Interviewer: What is the starting design, and how does it sit on its target?

The target is UPF0235 protein K426_06500, from Alphaproteobacteria: MTVWSQNGGDLVLSIRLTPGATKEEIGGVWTDEKGAQWLGARVRAVPEKGKANAALIALLAKRLDWPRSAISLESGDTNRLKRLRIKGGGELLSFARLSAIIKEQVEAS

The starting design is an 82-residue minibinder: QSLRDMLLGMSEAELDRLISSLQSGFRRFESRTLREFRAKAETEGEEGEAGVRAVARRARIIGRLLQSALRLMREYWRRLKQ

Here is the predicted structure of the unmutated complex.
């Protein structure tokens, strides 16, 4: 499995969140006991009253250059293993993937 | 290779229709997506307006990548048909 999946026009991203970190960043892939993969994310915010969730959404919006209002928590409200929905991200990914595949195959010839 | 085999089986008219279809599909995605975000922005002020600009910026980047890829594909098709 990968850290993301496409759901219609949307992208669903699987995140392992570390709150209370000294540096905010996205990176690293963690594999759980069932073989599912999670993208690491670290935020400074404490895990209280949704602060860490809000910080994660803000971090993702900044890194993706995508509107904060288009990113929502789909699951994992009180769990460090979270799934976030990115509205419109699936269609962008599909066109970007198509473009990359075409270029790769032309260059391989 | 998969792309090579597909293109070898295509006439120029079929290729033109494929390229047109992909470009139109992208324009419809861009138009629909921007319309949706503009509607949300009416109640969100400057944050909403910034969001519309971010969506437009990202869509423009992907649109340029798609156009570049489609030009490469057409050039490749021409070489295969020589």
């Amino acid at each position: 499995m990968t850290v993301w999946s496409q759901n219609g026009g949307d992208l669903v991203l699987s995140i392992r969140l570390t709150p209370g970190a000294t540096k905010e960043e996205i990176g690293g892939v963690w594999t759980d006991e069932k073989g599912a993969q999670w993208l690491g994310a670290r935020v400074r915010a404490v895990p209280e009253k949704g602060k860490a969730n809000a910080a994660l959404i803000a971090l993702l919006a900044k890194r993706l250059d995508w509107p904060r209002s288009a990113i929502s928590l789909e699951s994992g409200d009180t769990n460090r293993l979270k799934r976030l929905r990115i509205k419109g991200g699936g269609e962008l990914l599909s066109f970007a993937r198509l473009s990359a595949i075409i270029k790769e195959q032309v260059e391989a010839s | 290779q998969s792309l090579r085999d597909m293109l070898l089986g295509m006439s120029e008219a079929e290729l033109d229709r494929l390229i047109s279809s992909l470009q139109s599909g992208f324009r419809r995605f861009e138009s629909r997506t921007l319309r949706e975000f503009r509607a949300k922005a009416e109640t969100e002020g400057e944050e909403g307006e910034a969001g519309v600009r971010a969506v437009a910026r990202r869509a423009r980047i992907i649109g340029r990548l798609l156009q570049s890829a489609l030009r490469l594909m057409r050039e490749y098709w021409r070489r295969l048909k020589q």

Designer: All structures and outcomes here come from predictions, not measurements. The binder lays its second and third helices across a largely hydrophobic surface. Its F26, F29, I62 and L66 gather around target F95, while A69, L72, M73 and Y76 follow the target helix from S99 toward S109. On the other side, binder F37 and V55 cover the loop around target P67, and binder R32 and R57 form salt bridges with target E91 and D65.

Interviewer: What happens with G51S and I62Y together?

Designer: That variant scores below the starting design, which remains our baseline. In the third helix, G51 only grazes target P67, but I62 nestles against target L92, F95 and A96. The variant has no reliable pose. A large, polar-tipped tyrosine may fit that patch poorly, though the two substitutions cannot be separated here.

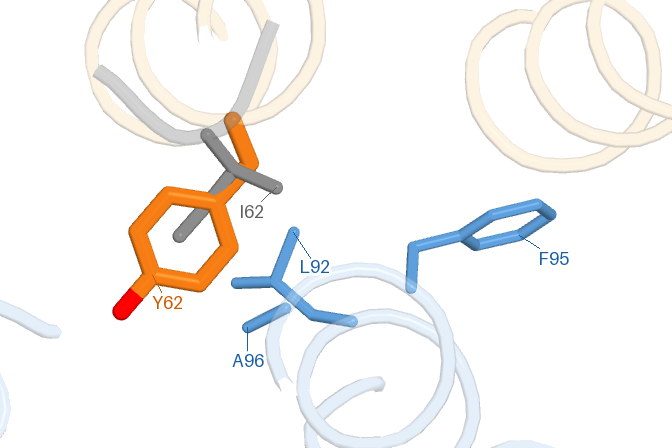
I62Y beside target L92, F95 and A96, with the old side chain gray, the new one orange and target residues blue. Here and below, any dashes link polar atoms that lie close in one sampled model; the text follows the consensus of the predictions, so the two can differ.

Interviewer: And G51E alone?

Designer: It scores about level with the baseline and is not kept. Glutamate reaches the target loop and hydrogen-bonds to S69, which glycine does not, but the bond brings no evident gain in this design.

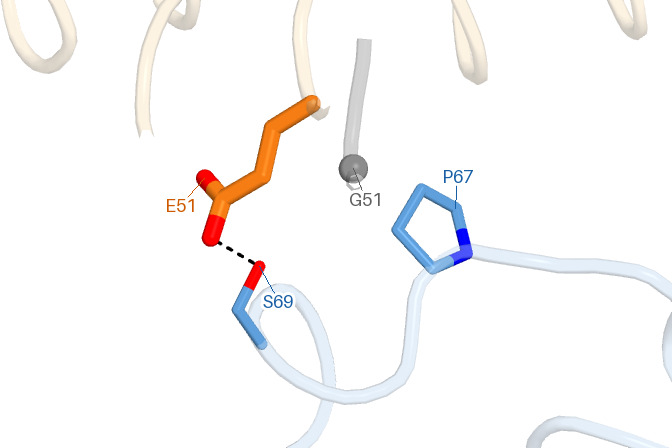
G51E with target P67 and S69.

Interviewer: What does I62F do?

Designer: It is predicted to weaken binding, so isoleucine stays. The binder can no longer be placed with confidence. Since phenylalanine is also hydrophobic, the site formed by target L92, F95 and A96 probably selects for shape, favoring a compact branched chain over a ring.

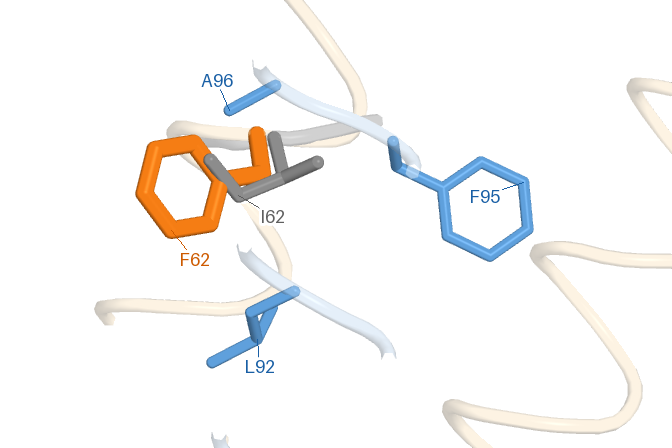
I62F among target L92, F95 and A96.

Interviewer: How about F26Y with L70W?

Designer: Predicted binding is essentially unchanged, and neither is retained. In the second helix, tyrosine rests on target F95 as phenylalanine does. In the third, tryptophan makes fuller contact with target I102 than leucine. However, binder L22 leaves target L98, and binder K40 approaches the like-charged target K87, so gains and losses may cancel.

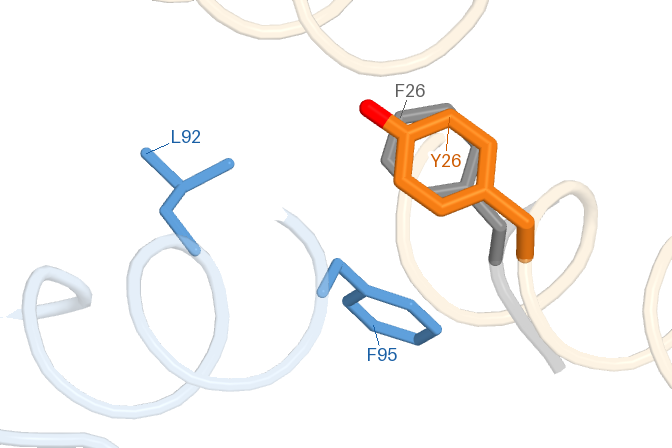
F26Y next to target L92 and F95.

Interviewer: Where does Y76D land?

Designer: Far below the baseline, so it is dropped. Y76, near the end of the third helix, lies against target V106 and S109, and with aspartate no dependable pose emerges. A short, charged side chain presumably cannot replace the ring's broad cover over the valine.

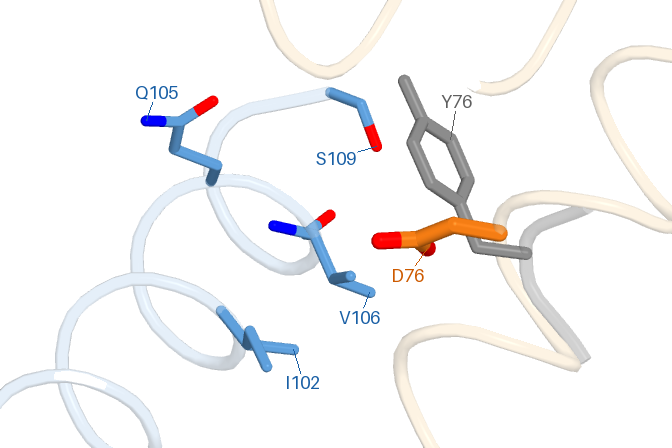
Y76D, overlaid on the earlier design's pose, with target I102, Q105, V106 and S109.

Interviewer: What about F26I?

Designer: This is predicted to destabilize the complex severely, and F26 stays. Its ring meets target F95, whereas the isoleucine variant has no settled placement. Given that tyrosine is tolerated in the earlier pair, an aromatic ring seems to matter more here than hydrophobicity alone.

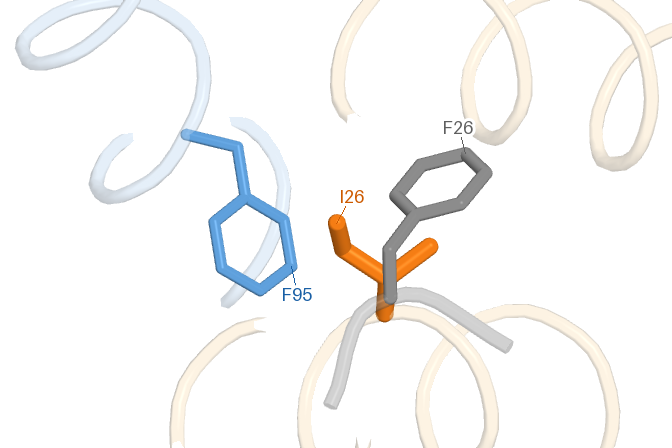
F26I beside target F95.

Interviewer: And F29L combined with L66G?

Designer: The pair scores far below the baseline and is set aside. F29 contacts target E91, L92 and F95, while L66 touches F95 and hydrogen-bonds through its backbone to target S99. The variant's pose is uncertain. Glycine removes a hydrophobic side chain and tends to loosen helices, but either substitution could be responsible.

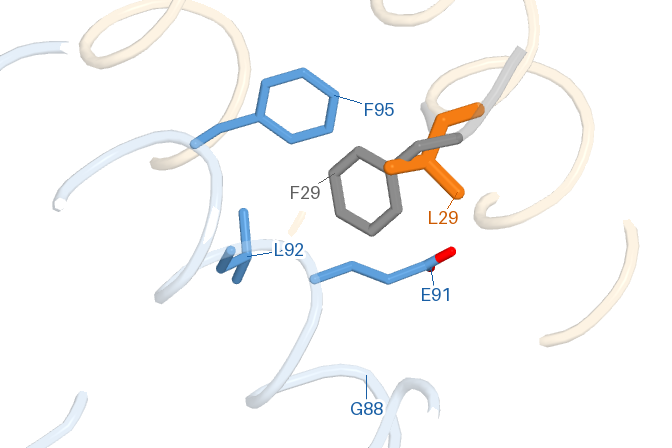
F29L, superimposed on the earlier design's pose, with target G88, E91, L92 and F95.

Interviewer: How does F29A fare?

Designer: It is predicted to strengthen binding and becomes the baseline. Alanine still touches target E91 and F95 but gives up L92, as does binder R58. Meanwhile, binder F26 picks up L92, T33 reaches target W66, and L3 meets target I102. A smaller side chain may let the second helix settle more comfortably against the target.

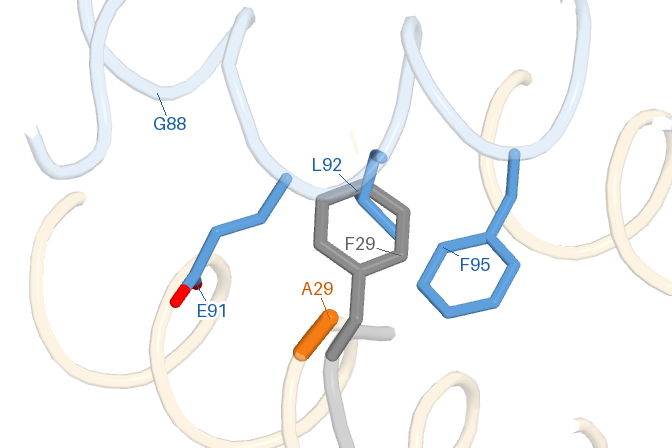
F29A with target G88, E91, L92 and F95.

Interviewer: What do T33V and G51E do on that baseline?

Designer: Together they leave predicted binding about the same, so the pair is not adopted. At position 33, in the second helix, valine keeps threonine's contact with target L92 but exchanges W66 for G88. E51 hydrogen-bonds to target S69 and the backbone of A70. Possibly offsetting this, binder F37 loses target W66 and binder A59 loses L92.

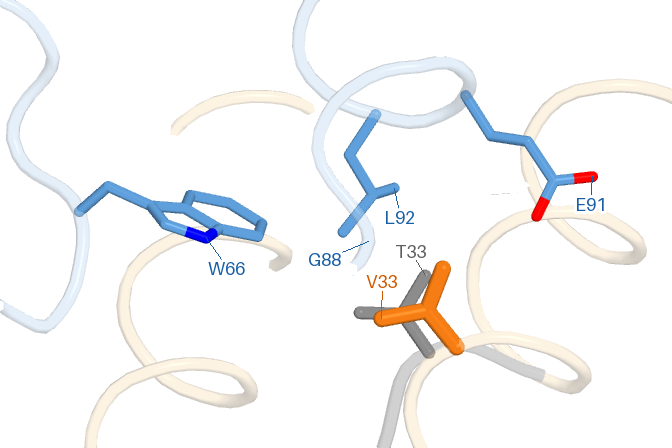
T33V among target W66, G88, E91 and L92.

Interviewer: And G51E without T33V, now that A29 is present?

Designer: It scores far above the baseline and is carried forward. Glutamate lies against target P67 and hydrogen-bonds to S69, and binder F37 gains target G88, although T33 loses target W66 and A59 loses L92. Since G51E is neutral with F29, its benefit appears to depend on A29, perhaps through a better seat on the loop. T33V seems to cancel that benefit. The contacts alone do not explain so large a gain.

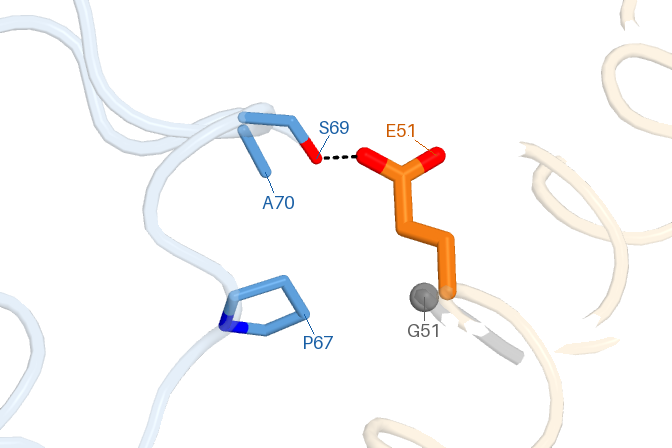
G51E beside target P67, S69 and A70.

Interviewer: What comes of I61R?

Designer: There is no appreciable predicted change, and I61 stays. Isoleucine in the third helix only brushes target D65, while arginine forms a salt bridge with it. Exposed salt bridges often add little because water competes for both charges. Binder F37 and E51 also lose their contacts with target W66 and P67, respectively.

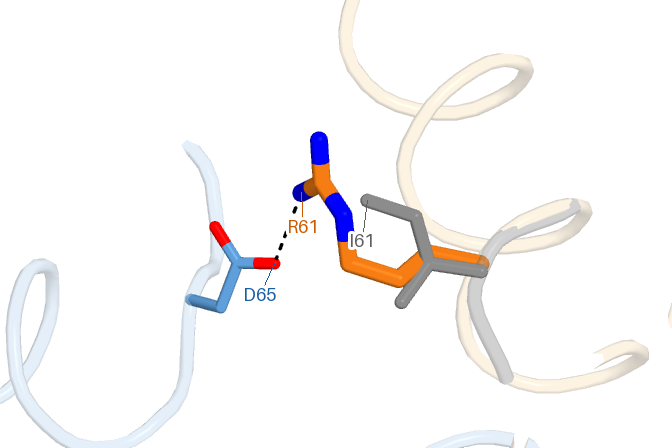
I61R with target D65.

Interviewer: How about R58A?

Designer: It ties roughly with the baseline and is not kept. Arginine hydrogen-bonds to the backbone of target L64 and leans on D65 and W66. Alanine retains only W66, while binder S68 gains a hydrogen bond to target K103. Either the arginine's extra contacts contribute little or the new bond compensates.

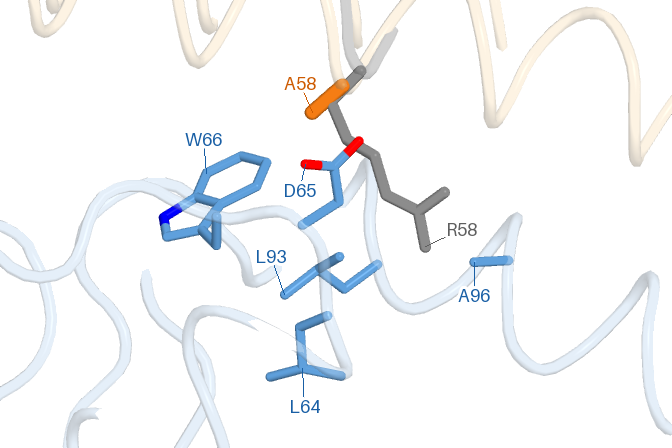
R58A near target L64, D65 and W66.

Interviewer: What is the result for L66D?

Designer: It is predicted to weaken binding sharply, so leucine remains. L66 sits against target F95, and the aspartate variant yields no trustworthy pose. Burying a negative charge beside that ring is probably costly, and aspartate is also a poor helix former.

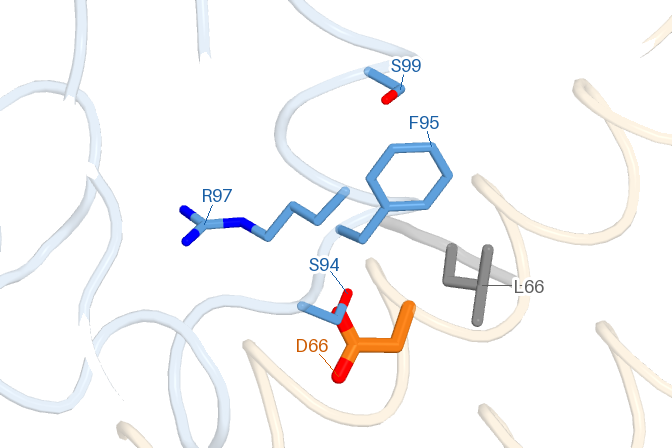
L66D with target S94, F95, R97 and S99.

Interviewer: And L3S together with S68E?

Designer: This variant is predicted to stabilize the complex, and both substitutions join the baseline. In the first helix, L3 rests on target I102 and Q105, with a backbone hydrogen bond to Q105. Serine sheds the packing but still bonds to Q105. Position 68, in the third helix, has no lasting target contact before or after. Elsewhere, binder R57 regains its salt bridge with target D65, and binder L22 leaves target L98. These shifts give no clear explanation, and neither substitution can be credited alone.

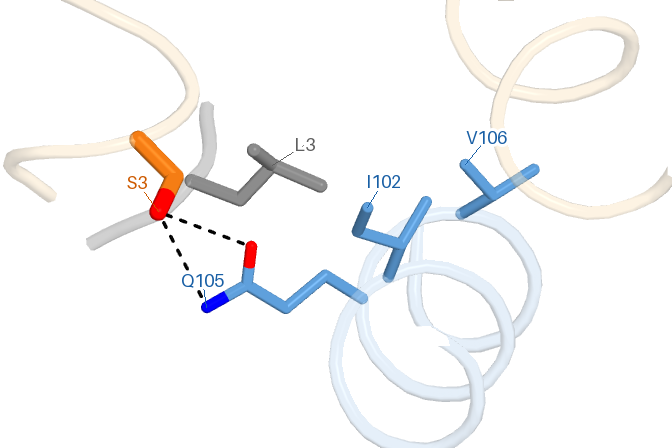
L3S beside target I102, Q105 and V106.

Interviewer: What about V55F with R58F?

Designer: They score far below the baseline, and both are discarded. V55 fits against target W66 and P67, with R58 a helical turn away beside target L64, D65 and W66. With both rings present, the binder's placement becomes unreliable. As alanine is tolerated at 58, crowding seems likelier than the loss of arginine, though which ring matters is unresolved.

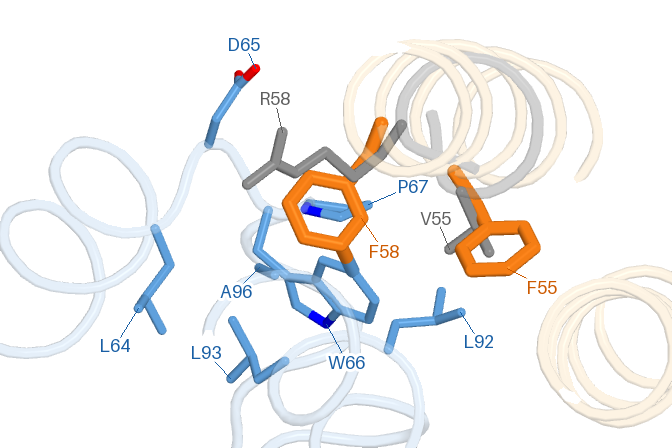
V55F and R58F with target L64, D65, W66 and P67.

Interviewer: How does G25I turn out?

Designer: It is predicted to destabilize the complex greatly, so glycine stays. G25, in the second helix, scarcely reaches target F95. Isoleucine makes real contact, but binder A29 loses F95 and binder A54 loses target P67. The added bulk may prop the binder away from the surface.

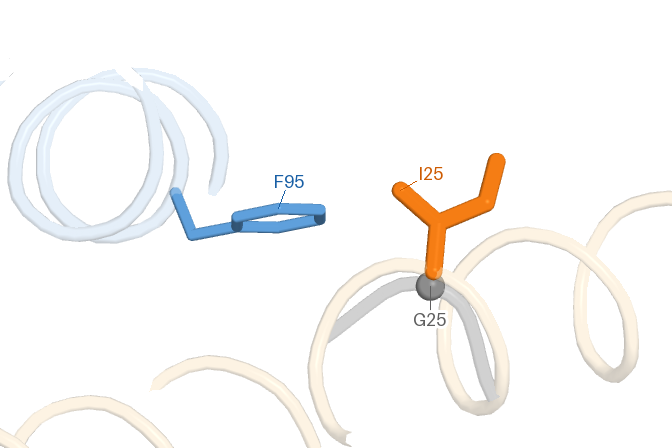
G25I next to target F95.

Interviewer: What does L65N change?

Designer: Very little in predicted binding, and the baseline stands. Leucine in the third helix just skims target S99, and asparagine skims S99 and K103, while binder L22 recovers target L98. This position seems peripheral enough to accept a polar side chain.

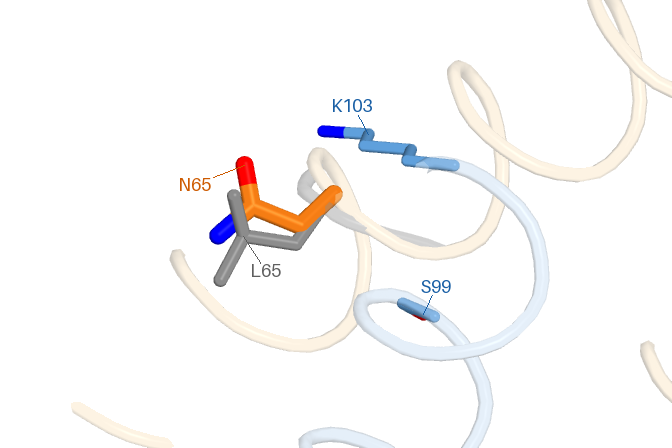
L65N near target S99 and K103.

Interviewer: And F26M?

Designer: The variant scores far below the baseline and is rejected. F26 now contacts both target L92 and F95, and methionine leaves the pose undetermined. As with isoleucine, a nonaromatic hydrophobic chain appears unable to stand in for the flat ring.

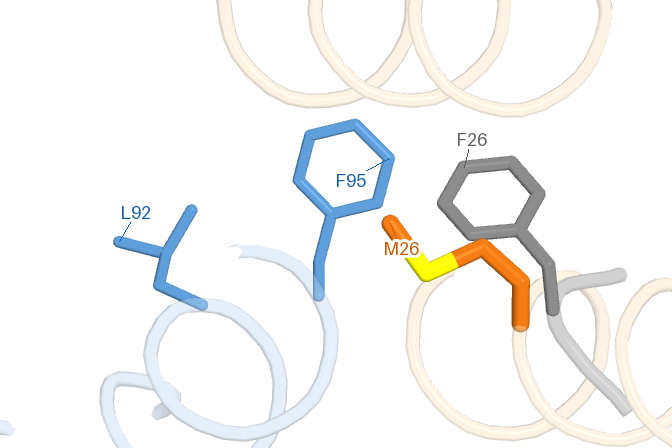
F26M with target L92 and F95.

Interviewer: What happens with A29I?

Designer: Binding is predicted to weaken greatly, so alanine is retained. Isoleucine keeps the contacts with target E91 and F95 and adds L92, and binder S3 gains packing against target Q105. Those additions do not explain the drop. Since phenylalanine also scores below alanine, the likely lesson is that this spot suits a small residue.

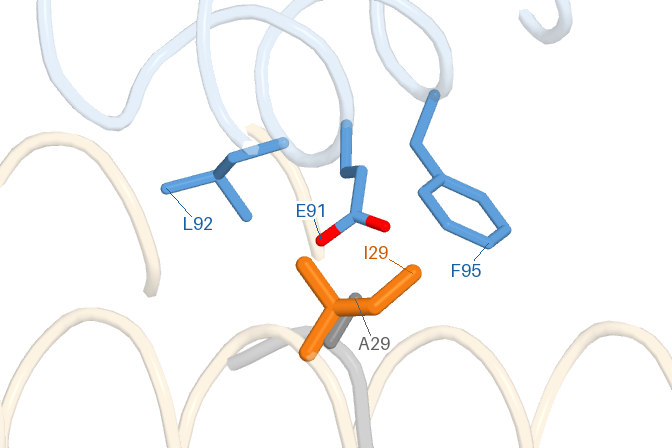
A29I among target E91, L92 and F95.

Interviewer: Which design comes out best overall?

Designer: The one carrying L3S, F29A, G51E and S68E, which scores far above the start and has a confidently predicted interface.

Its sequence is: QSSRDMLLGMSEAELDRLISSLQSGFRRAESRTLREFRAKAETEGEEGEAEVRAVARRARIIGRLLQEALRLMREYWRRLKQ

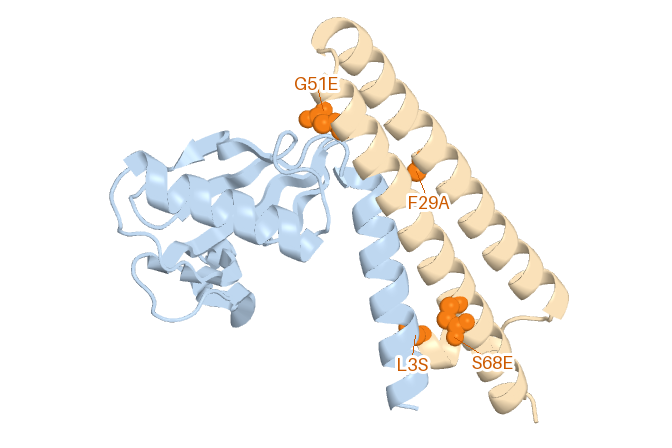
The final complex, with the target pale blue, the binder pale orange and side chains that differ from the start as orange spheres.

Interviewer: So what does this target want from a binder?

Designer: The predictions favor a closely fitted hydrophobic core around target L92 and F95. On the binder, that means an aromatic ring at 26, isoleucine at 62 and leucine at 66, with room left by glycine at 25 and alanine at 29. On one flank they favor tyrosine at 76 over target V106. On the other they favor glutamate at 51 against target P67 and S69, provided binder A29 and T33 accompany it. Serine at 3 and glutamate at 68 are supported only as a pair.

Binder positions 58, 61 and 65 look more forgiving, accepting alanine, arginine and asparagine, respectively. The predictions argue against aspartate at 66 or 76, rings at 62 or at 55 and 58 together, and extra bulk at 25 or 29, even when that bulk adds a contact.